Designing a minibinder against a DUF4237 domain-containing protein

The target was a DUF4237 domain-containing protein from Bacilli.

Target sequence: MKIGSKLFPKAVTKRAKGFEYLDNQLGSIKNKVKVNKYESAETVNAWWKKQGYEHPPYTPKTVVQEIKLLEETKFVRVYDGVDSGLYGGWVMRVEDIKGLTPLQIKEKFALPQLPKYIGEVTLPKGSTIRAGEVNPIFGSKGGGFQFDMMQQKIGEFKEIGKIIDWSGE

Starting minibinder sequence: QPLTYDELFNRAVEAAFEGDFARVADYLANERMEATSSFLSFYEFLSPEERRVLVRELRERSPRARYWREQLRGYQ

This is the structural model for those sequences.
Amino acid sequence: MKIGSKLFPKAVTKRAKGFEYLDNQLGSIKNKVKVNKYESAETVNAWWKKQGYEHPPYTPKTVVQEIKLLEETKFVRVYDGVDSGLYGGWVMRVEDIKGLTPLQIKEKFALPQLPKYIGEVTLPKGSTIRAGEVNPIFGSKGGGFQFDMMQQKIGEFKEIGKIIDWSGE
Amino acid sequence: QPLTYDELFNRAVEAAFEGDFARVADYLANERMEATSSFLSFYEFLSPEERRVLVRELRERSPRARYWREQLRGYQ
């Protein structure tokens, strides 16, 4: 179902193909969010550099979507238990990793280490986060659609277990 | 007060979603707007007809028409 708002003119809302592409990137959550603004990868990567991050997290070609969650939303997070842990500011959707091996996840999301564990991250209604395509660094294939919590201390984190034991629920 | 690149980028994308390519061209004509990889990628996601309309509108915005013609040449 396509969603549109009309202010002027009152006749018909038309959508460009670019909107369809970006809306489709939101996938399962597209009806659960409001897009606050669109940002270039250059702008968001510069923001992260100012925060002290050495590697730009978004691929240069992605359009980054700043979104507000209209309802409580569950994400997942993967980590290795050594250099990364349950708590962190980067999450993904279940459907983007379900059925993938740890190596496939590492390659898709350009993770610096092979993930071993998975956790559930529940973000409250009204949370503002960013979403966009990962920068294919660390020799990774890339292509993952990542969500970044903009260094906010938000959400409830719950251990699930090892990725290899996880059923995708 | 002058719009920043970030504001121009956002407004151009929003205007394109509304199908208002005259307004998209107005934002792109601003001297602070640049043909970043993200914008060029977004441009490629437009339909060929939408791209043609935008290019036509940009030709009417003289100070920047040459810049955008050059930047968009490889993305038809």
């Amino acid at each position: 179902m396509k969603i549109g708002s009309k202010l002027f003119p009152k006749a018909v809302t038309k959508r460009a193909k670019g909107f369809e592409y970006l809306d489709n990137q939101l996938g399962s959550i597209k009806n659960k969010v409001k897009v606050n603004k669109y940002e270039s990868a250059e702008t968001v990567n510069a923001w992260w550099k100012k925060q002290g991050y050495e590697h730009p997290p978004y691929t240069p070609k992605t359009v980054v979507q700043e979104i507000k969650l209209l309802e409580e939303t569950k994400f997942v997070r993967v980590y290795d238990g050594v250099d990364s842990g349950l708590y962190g500011g980067w999450v993904m959707r279940v459907e983007d990793i379900k059925g993938l091996t740890p190596l496939q996840i590492k390659e898709k999301f350009a993770l610096p280490q092979l993930p071993k564990y998975i956790g559930e991250v529940t973000l409250p209604k009204g949370s503002t986060i960013r979403a966009g395509e990962v920068n294919p660094i660390f020799g990774s294939k890339g292509g993952g659609f990542q969500f970044d919590m903009m260094q906010q201390k938000i959400g409830e984190f719950k251990e699930i277990g090892k990725i290899i034991d996880w059923s995708g629920e | 007060q002058p719009l920043t690149y970030d504001e121009l980028f956002n407004r151009a994308v929003e205007a394109a979603f509304e199908g208002d390519f005259a307004r998209v061209a107005d934002y792109l004509a601003n001297e602070r707007m640049e043909a970043t990889s993200s914008f060029l990628s977004f441009y490629e996601f437009l339909s060929p007809e939408e791209r043609r309309v935008l290019v036509r509108e940009l030709r009417e915005r003289s100070p920047r028409a040459r810049y955008w013609r050059e930047q968009l040449r490889g993305y038809q």

All structures and binding effects described here were predicted by computation, and none was measured.

The first candidate put aspartate in place of Ser38, in helix 3 of the binder. The starting design, which served as the template, could not be placed reliably on the target, so the serine had no assignable partners. Predicted binding was weaker. The candidate's position was also uncertain, leaving no structural explanation for the cost of the added negative charge, and serine stayed.

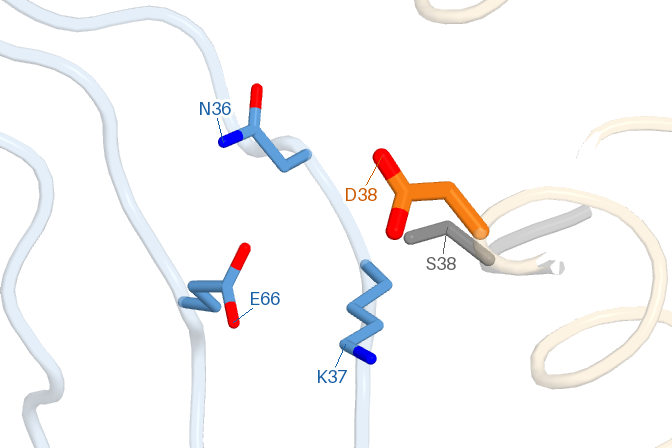
Aspartate in place of binder Ser38 is shown with target Asn36, Lys37 and Glu66, with the old side chain in gray, the new one in orange and the target residues in blue. Only one of the repeated predictions is pictured each time, with dashes for its possible hydrogen bonds; the text goes by what most predictions agree on, which may be fewer bonds.

Leucine was next tried in place of Glu14, a helix 1 residue whose contacts were likewise unknown. The swap weakened predicted binding. Trading a charged side chain for a hydrophobic one produced no dependable docking arrangement, and the template kept its glutamate.

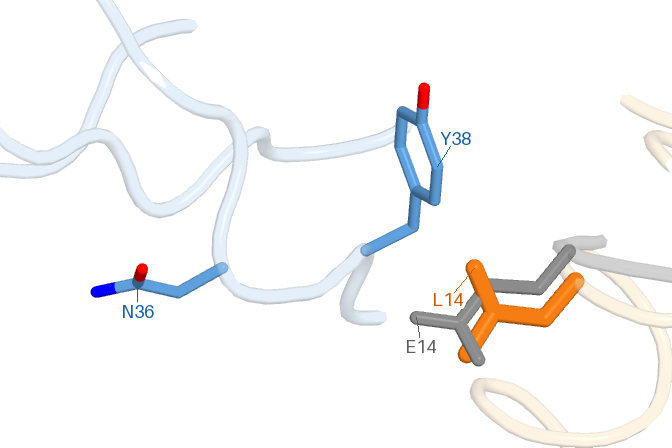
Leucine in place of binder Glu14 is shown with target Asn36 and Tyr38.

Farther along helix 1, proline went in place of Glu18, again with no established contacts for the old residue. Predicted binding came out weaker, and the swap was dropped. The complex remained ill defined, but proline lacks the backbone hydrogen used in helical hydrogen bonds and may have disturbed the end of the helix.

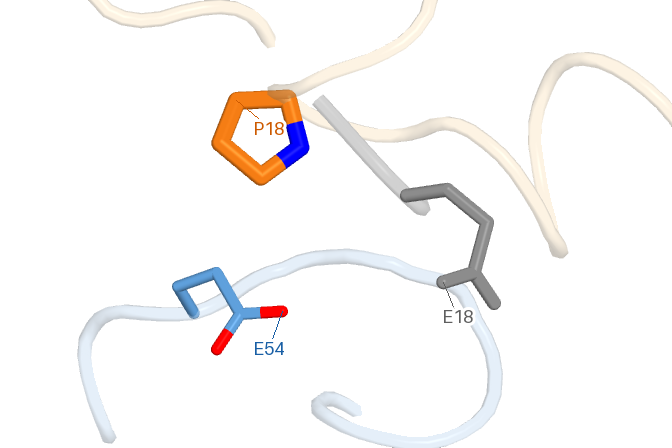
Proline in place of binder Glu18 is shown with target Glu54.

Another candidate carried serine in place of Phe45, an aromatic residue in helix 3 with no known partner on the target. Predicted binding was stronger. The binder now took up a defined position, with Ser45 resting against target Tyr21. The large ring may have hindered a close approach that the small, polar serine allowed, although the uncertain starting complex left this untested. The Ser45 design became the template.

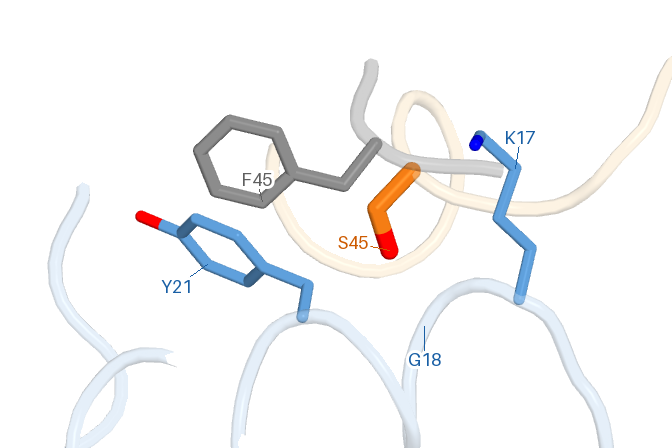
Serine in place of binder Phe45 is shown with target Lys17, Gly18 and Tyr21.

In helix 4, histidine was put in place of Glu50, which lay against target Ala16 and formed a hydrogen bond to the backbone of target Lys17. Predicted binding was essentially unchanged. The histidine still met Ala16, but the hydrogen bond disappeared and the binder shifted. That bond therefore seemed dispensable, or the shift compensated for it. The swap was not adopted.

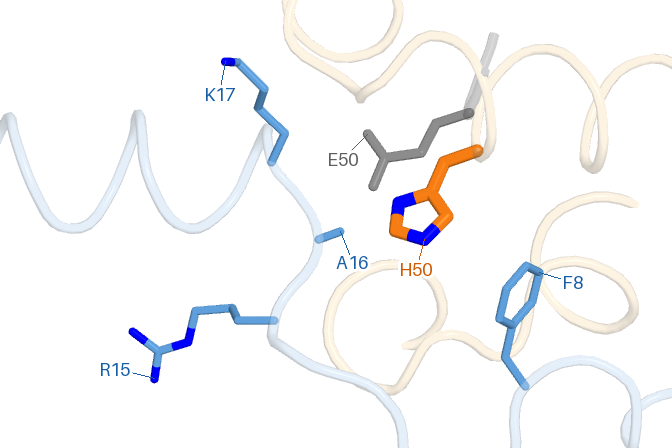
Histidine in place of binder Glu50 is shown with target Phe8, Arg15, Ala16 and Lys17.

Tyrosine was then tried in place of Asn10 in helix 1. The asparagine leaned on target Lys37 and hydrogen-bonded to the backbone of target Tyr38, both in a strand. Predicted binding was far weaker, and the binder no longer had a reliable position. A short amide is well suited to pairing with exposed strand backbone, and the bulky ring probably could not reproduce that geometry. Asn10 was retained.

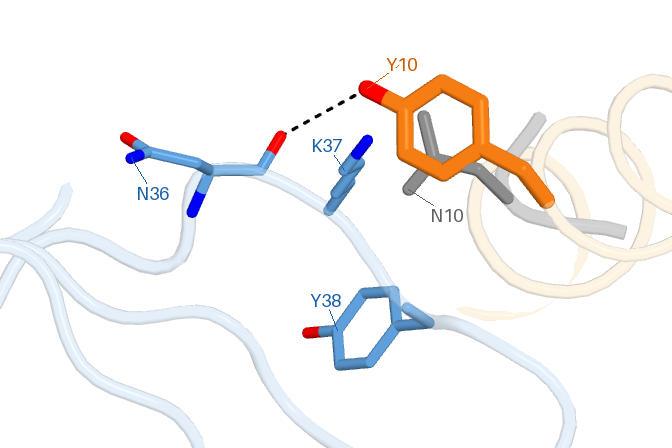
Tyrosine in place of binder Asn10 is shown with target Asn36, Lys37 and Tyr38.

The next candidate combined arginine in place of Phe17 in helix 1 with tyrosine in place of Phe42 in helix 3. Phe17 had touched target Arg15 and Phe19, while Phe42 had met target Gly18 and Leu22. Together the swaps made predicted binding much weaker, with no trustworthy complex, and both were discarded. Each brought polarity to a largely hydrophobic patch, and the arginine may also have been repelled by target Arg15, but their effects could not be separated.

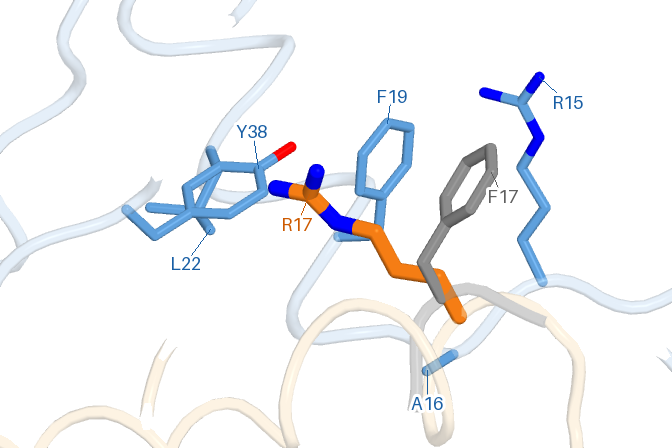
Arginine in place of binder Phe17 is shown with target Arg15, Ala16, Phe19, Leu22 and Tyr38.

Valine in place of Asn10 again altered the binder residue that contacted target Lys37 and bonded to the Tyr38 backbone. The result was weaker predicted binding and an uncertain placement, so asparagine remained. Because valine is compact, bulk alone could not readily explain both losses at this position. The likelier common cause was removal of the amide and its hydrogen bond to the strand.

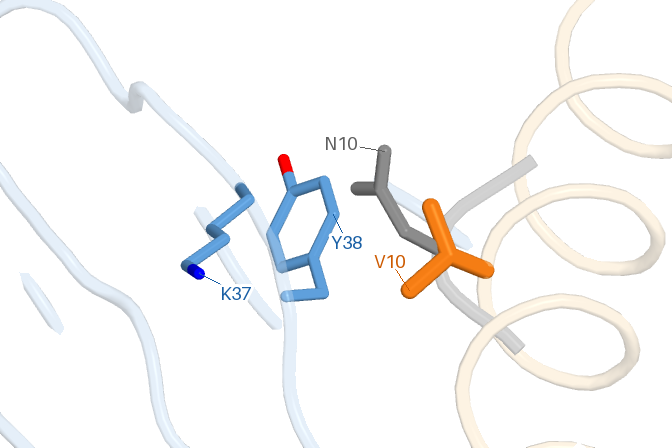
Valine in place of binder Asn10 is shown with target Lys37 and Tyr38.

In the binder loop before helix 3, tyrosine went in place of Thr36, which only grazed target Ser40 and Glu42. Predicted binding became far weaker, and the candidate could not be docked with confidence. The threonine had little contact to lose, so the ring may instead have crowded the interface or altered the loop. The template was left as it stood.

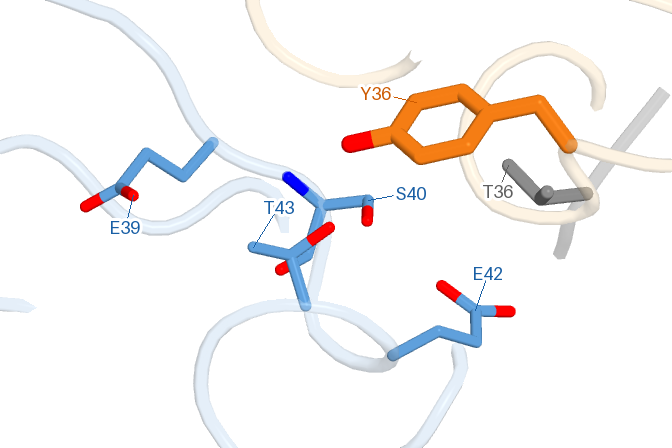
Tyrosine in place of binder Thr36 is shown with target Glu39, Ser40, Glu42 and Thr43.

Tyrosine was also tried in place of Asp20, which sat in the loop after helix 1 and made no consistent contact with the target. This candidate had much weaker predicted binding and no settled position, and it was set aside. The contacts did not explain the loss. Aspartate often stabilizes turns and the starts of helices, so an effect on the binder's own fold was possible.

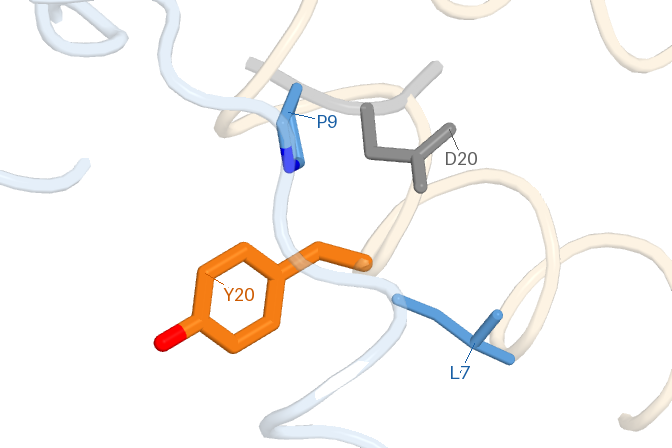
Tyrosine in place of binder Asp20 is shown with target Leu7 and Pro9.

Leucine in place of Phe17 was then paired with aspartate in place of Glu50. In the template, Phe17 lay against target Arg15 and Phe19, and Glu50 engaged target Ala16 and the Lys17 backbone. The pair gave stronger predicted binding. Leu17 nestled among target Gly18, Phe19, Leu22 and Tyr38, while Asp50 touched target Lys14. The branched leucine plausibly fitted the hydrophobic patch better than a flat ring, and aspartate suited a positively charged neighbor, though neither swap could be credited alone. Both joined Ser45 in the template.

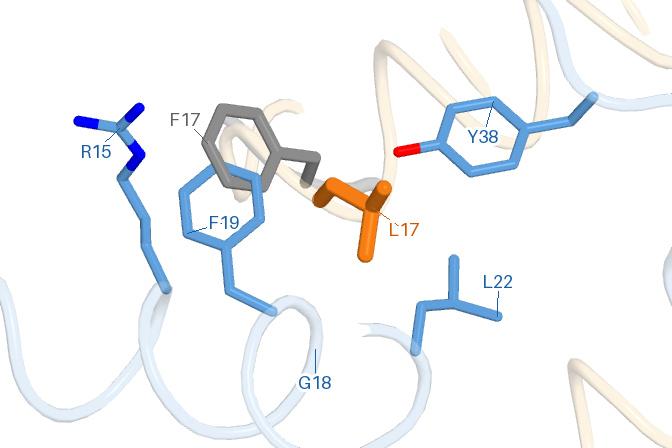
Leucine in place of binder Phe17 is shown with target Arg15, Gly18, Phe19, Leu22 and Tyr38.

A further candidate had phenylalanine in place of Thr36 and tyrosine in place of Ser41. The threonine had brushed target Ser40 and Glu42, and the serine, in helix 3, had rested on target Lys61 and hydrogen-bonded to its backbone. Predicted binding was far weaker. Phe36 found no lasting partner, and Tyr41 met target Pro60 and Lys61 without the hydrogen bond. The binder shifted, bringing its Ser45 against target Phe19 but separating its Asp6, Ser37 and Ser38 from target Thr43, Pro60 and Ser40, respectively. One or both rings probably disrupted a close fit made by small polar residues, and neither was kept.

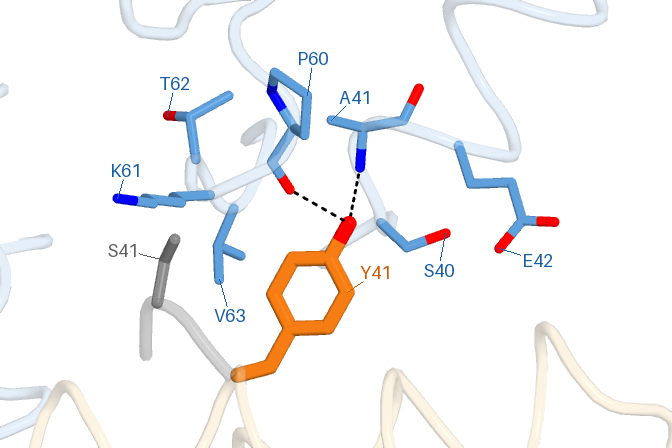
Tyrosine in place of binder Ser41 is shown with target Ser40 to Glu42 and Pro60 to Val63.

Isoleucine was put in place of Glu18, which made only glancing contact with target Arg15 from helix 1. Predicted binding stayed about the same. The isoleucine had no persistent contact with the target, although binder Phe42 gained contacts with target Gly18 and Leu22. The side chain at position 18 appeared to contribute little, consistent with the earlier proline having acted through the backbone. Glu18 stayed in the template.

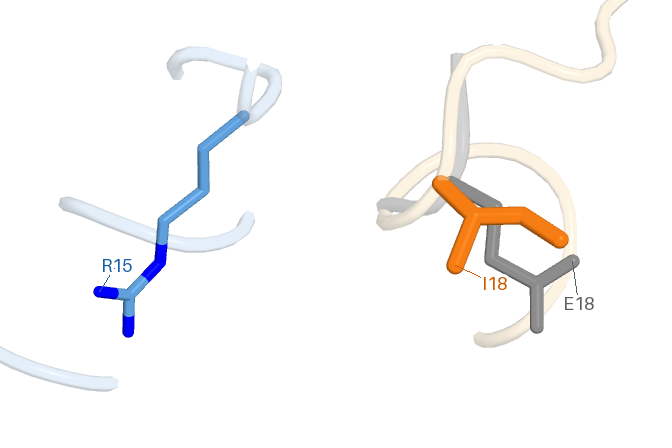
Isoleucine in place of binder Glu18 is shown with target Arg15.

Two helix 1 swaps followed, aspartate in place of Glu14 and phenylalanine in place of Leu17. Glu14 had lain against target Tyr38, and Leu17 against target Gly18, Phe19, Leu22 and Tyr38. Predicted binding weakened sharply. The shorter Asp14 scarcely reached Tyr38, and Phe17 returned to target Arg15 and Phe19. New contacts of binder Ser37 with target Lys61 and binder Phe42 with target Leu22 did not make up the difference. Both swaps reduced the packing around Tyr38, a likely cause of the loss that could not be assigned to either alone. The template kept Glu14 and Leu17.

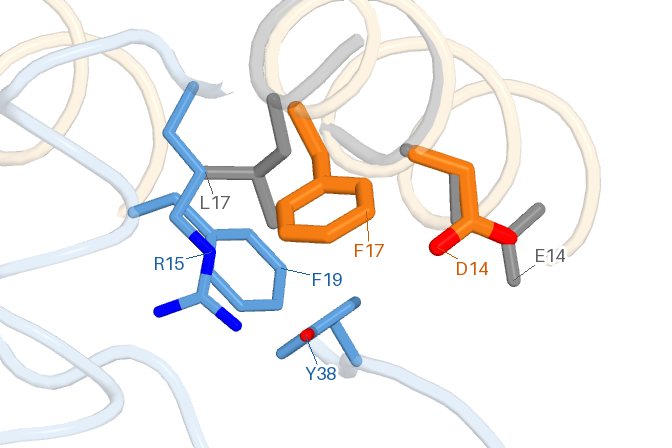
Phenylalanine in place of binder Leu17 and aspartate in place of binder Glu14 are shown with target Arg15, Phe19 and Tyr38.

Arginine was next tried in place of Glu34, a residue in the loop before helix 3 that had no regular partner on the target. Predicted binding was far stronger. Arg34 formed a salt bridge with target Glu42. Elsewhere, binder Ser45 left target Tyr21 and made a hydrogen bond between its own backbone and that of target Gly18. Reversing the charge probably replaced a repulsion with an attraction, helped by the long reach of arginine. This candidate became the template.

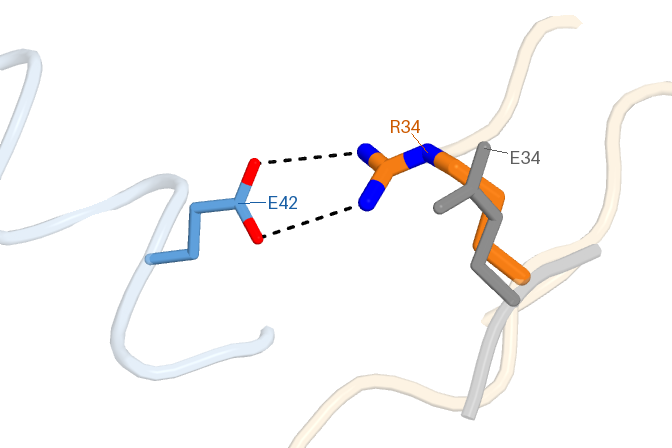
Arginine in place of binder Glu34 is shown with target Glu42.

At the start of helix 3, glutamate went in place of Ser37, which touched Pro60 and Lys61 in a target loop. The swap strengthened predicted binding and was carried forward. Glu37 kept the same partners, and binder Leu46 gained a contact with target Ala16. The local contacts did not by themselves explain the gain. A negative charge may have been favorable near Lys61, although no salt bridge appeared, or it may have stabilized the first turn of the helix.

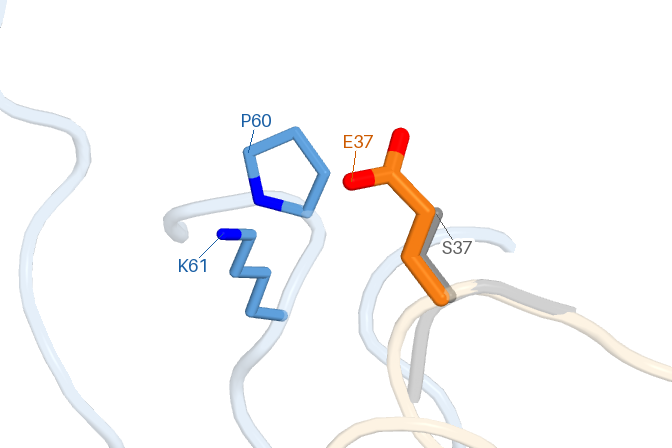
Glutamate in place of binder Ser37 is shown with target Pro60 and Lys61.

Valine in place of Phe9 was combined with histidine in place of Arg34. From helix 1, Phe9 had spread across target Tyr38, Glu39, Ser40 and Val63, while Arg34 had supplied the salt bridge to target Glu42. Predicted binding was much weaker, and no reliable complex emerged. Valine was probably too small to cover the strand surface, and histidine, shorter than arginine and mostly uncharged, was unlikely to preserve the bridge. Either swap could have dominated, and both were rejected.

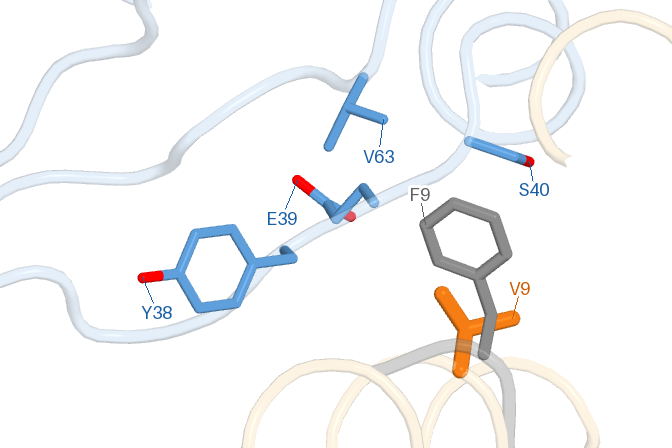
Valine in place of binder Phe9 is shown with target Tyr38, Glu39, Ser40 and Val63.

The best design overall carried leucine in place of Phe17, arginine in place of Glu34, glutamate in place of Ser37, serine in place of Phe45 and aspartate in place of Glu50. Its predicted binding was far stronger than that of the starting design, and its interface was modelled with confidence.

Final minibinder sequence: QPLTYDELFNRAVEAALEGDFARVADYLANERMRATESFLSFYESLSPEDRRVLVRELRERSPRARYWREQLRGYQ

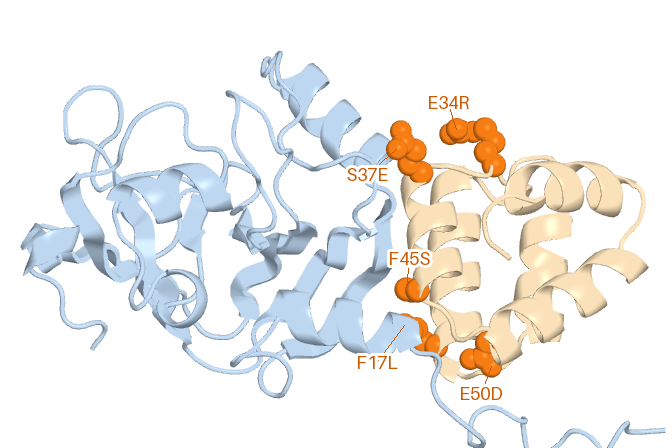
The whole final complex is shown with the target in pale blue, the binder in pale orange and the side chains that differ from the start as orange spheres.

Taken together, the predictions favored a binder that laid helix 1 against the target strand running from Lys37 to Ser40. The preferred helix had a large aromatic residue at position 9, an amide at position 10 to bond with the strand backbone, and Val13 and Glu14 against target Tyr38. At position 17 it had leucine, which reached the hydrophobic group of target Phe19, Leu22 and Tyr38. The evidence for positions 9 and 17 came only from paired swaps. Binder Tyr5 and Asp6, which were never varied, added hydrogen bonds to target Ser40 and Thr43, respectively.

Around helix 3, the predictions favored a long, positive side chain at position 34 facing target Glu42, and glutamate at position 37 beside target Pro60 and Lys61. Small hydrogen-bonding residues suited positions 38 and 41, where Ser38 engaged the backbone of target Ala41, Pro60 and Thr62, and Ser41 that of target Lys61. Serine was preferred to phenylalanine at position 45, while binder Phe42 and Leu46 covered target Gly18 and Ala16. The changes to avoid, judged by predicted binding, were loss of the amide at position 10, leucine at 14, proline at 18, aspartate at 38, and aromatic rings at 20, 36 and possibly 41.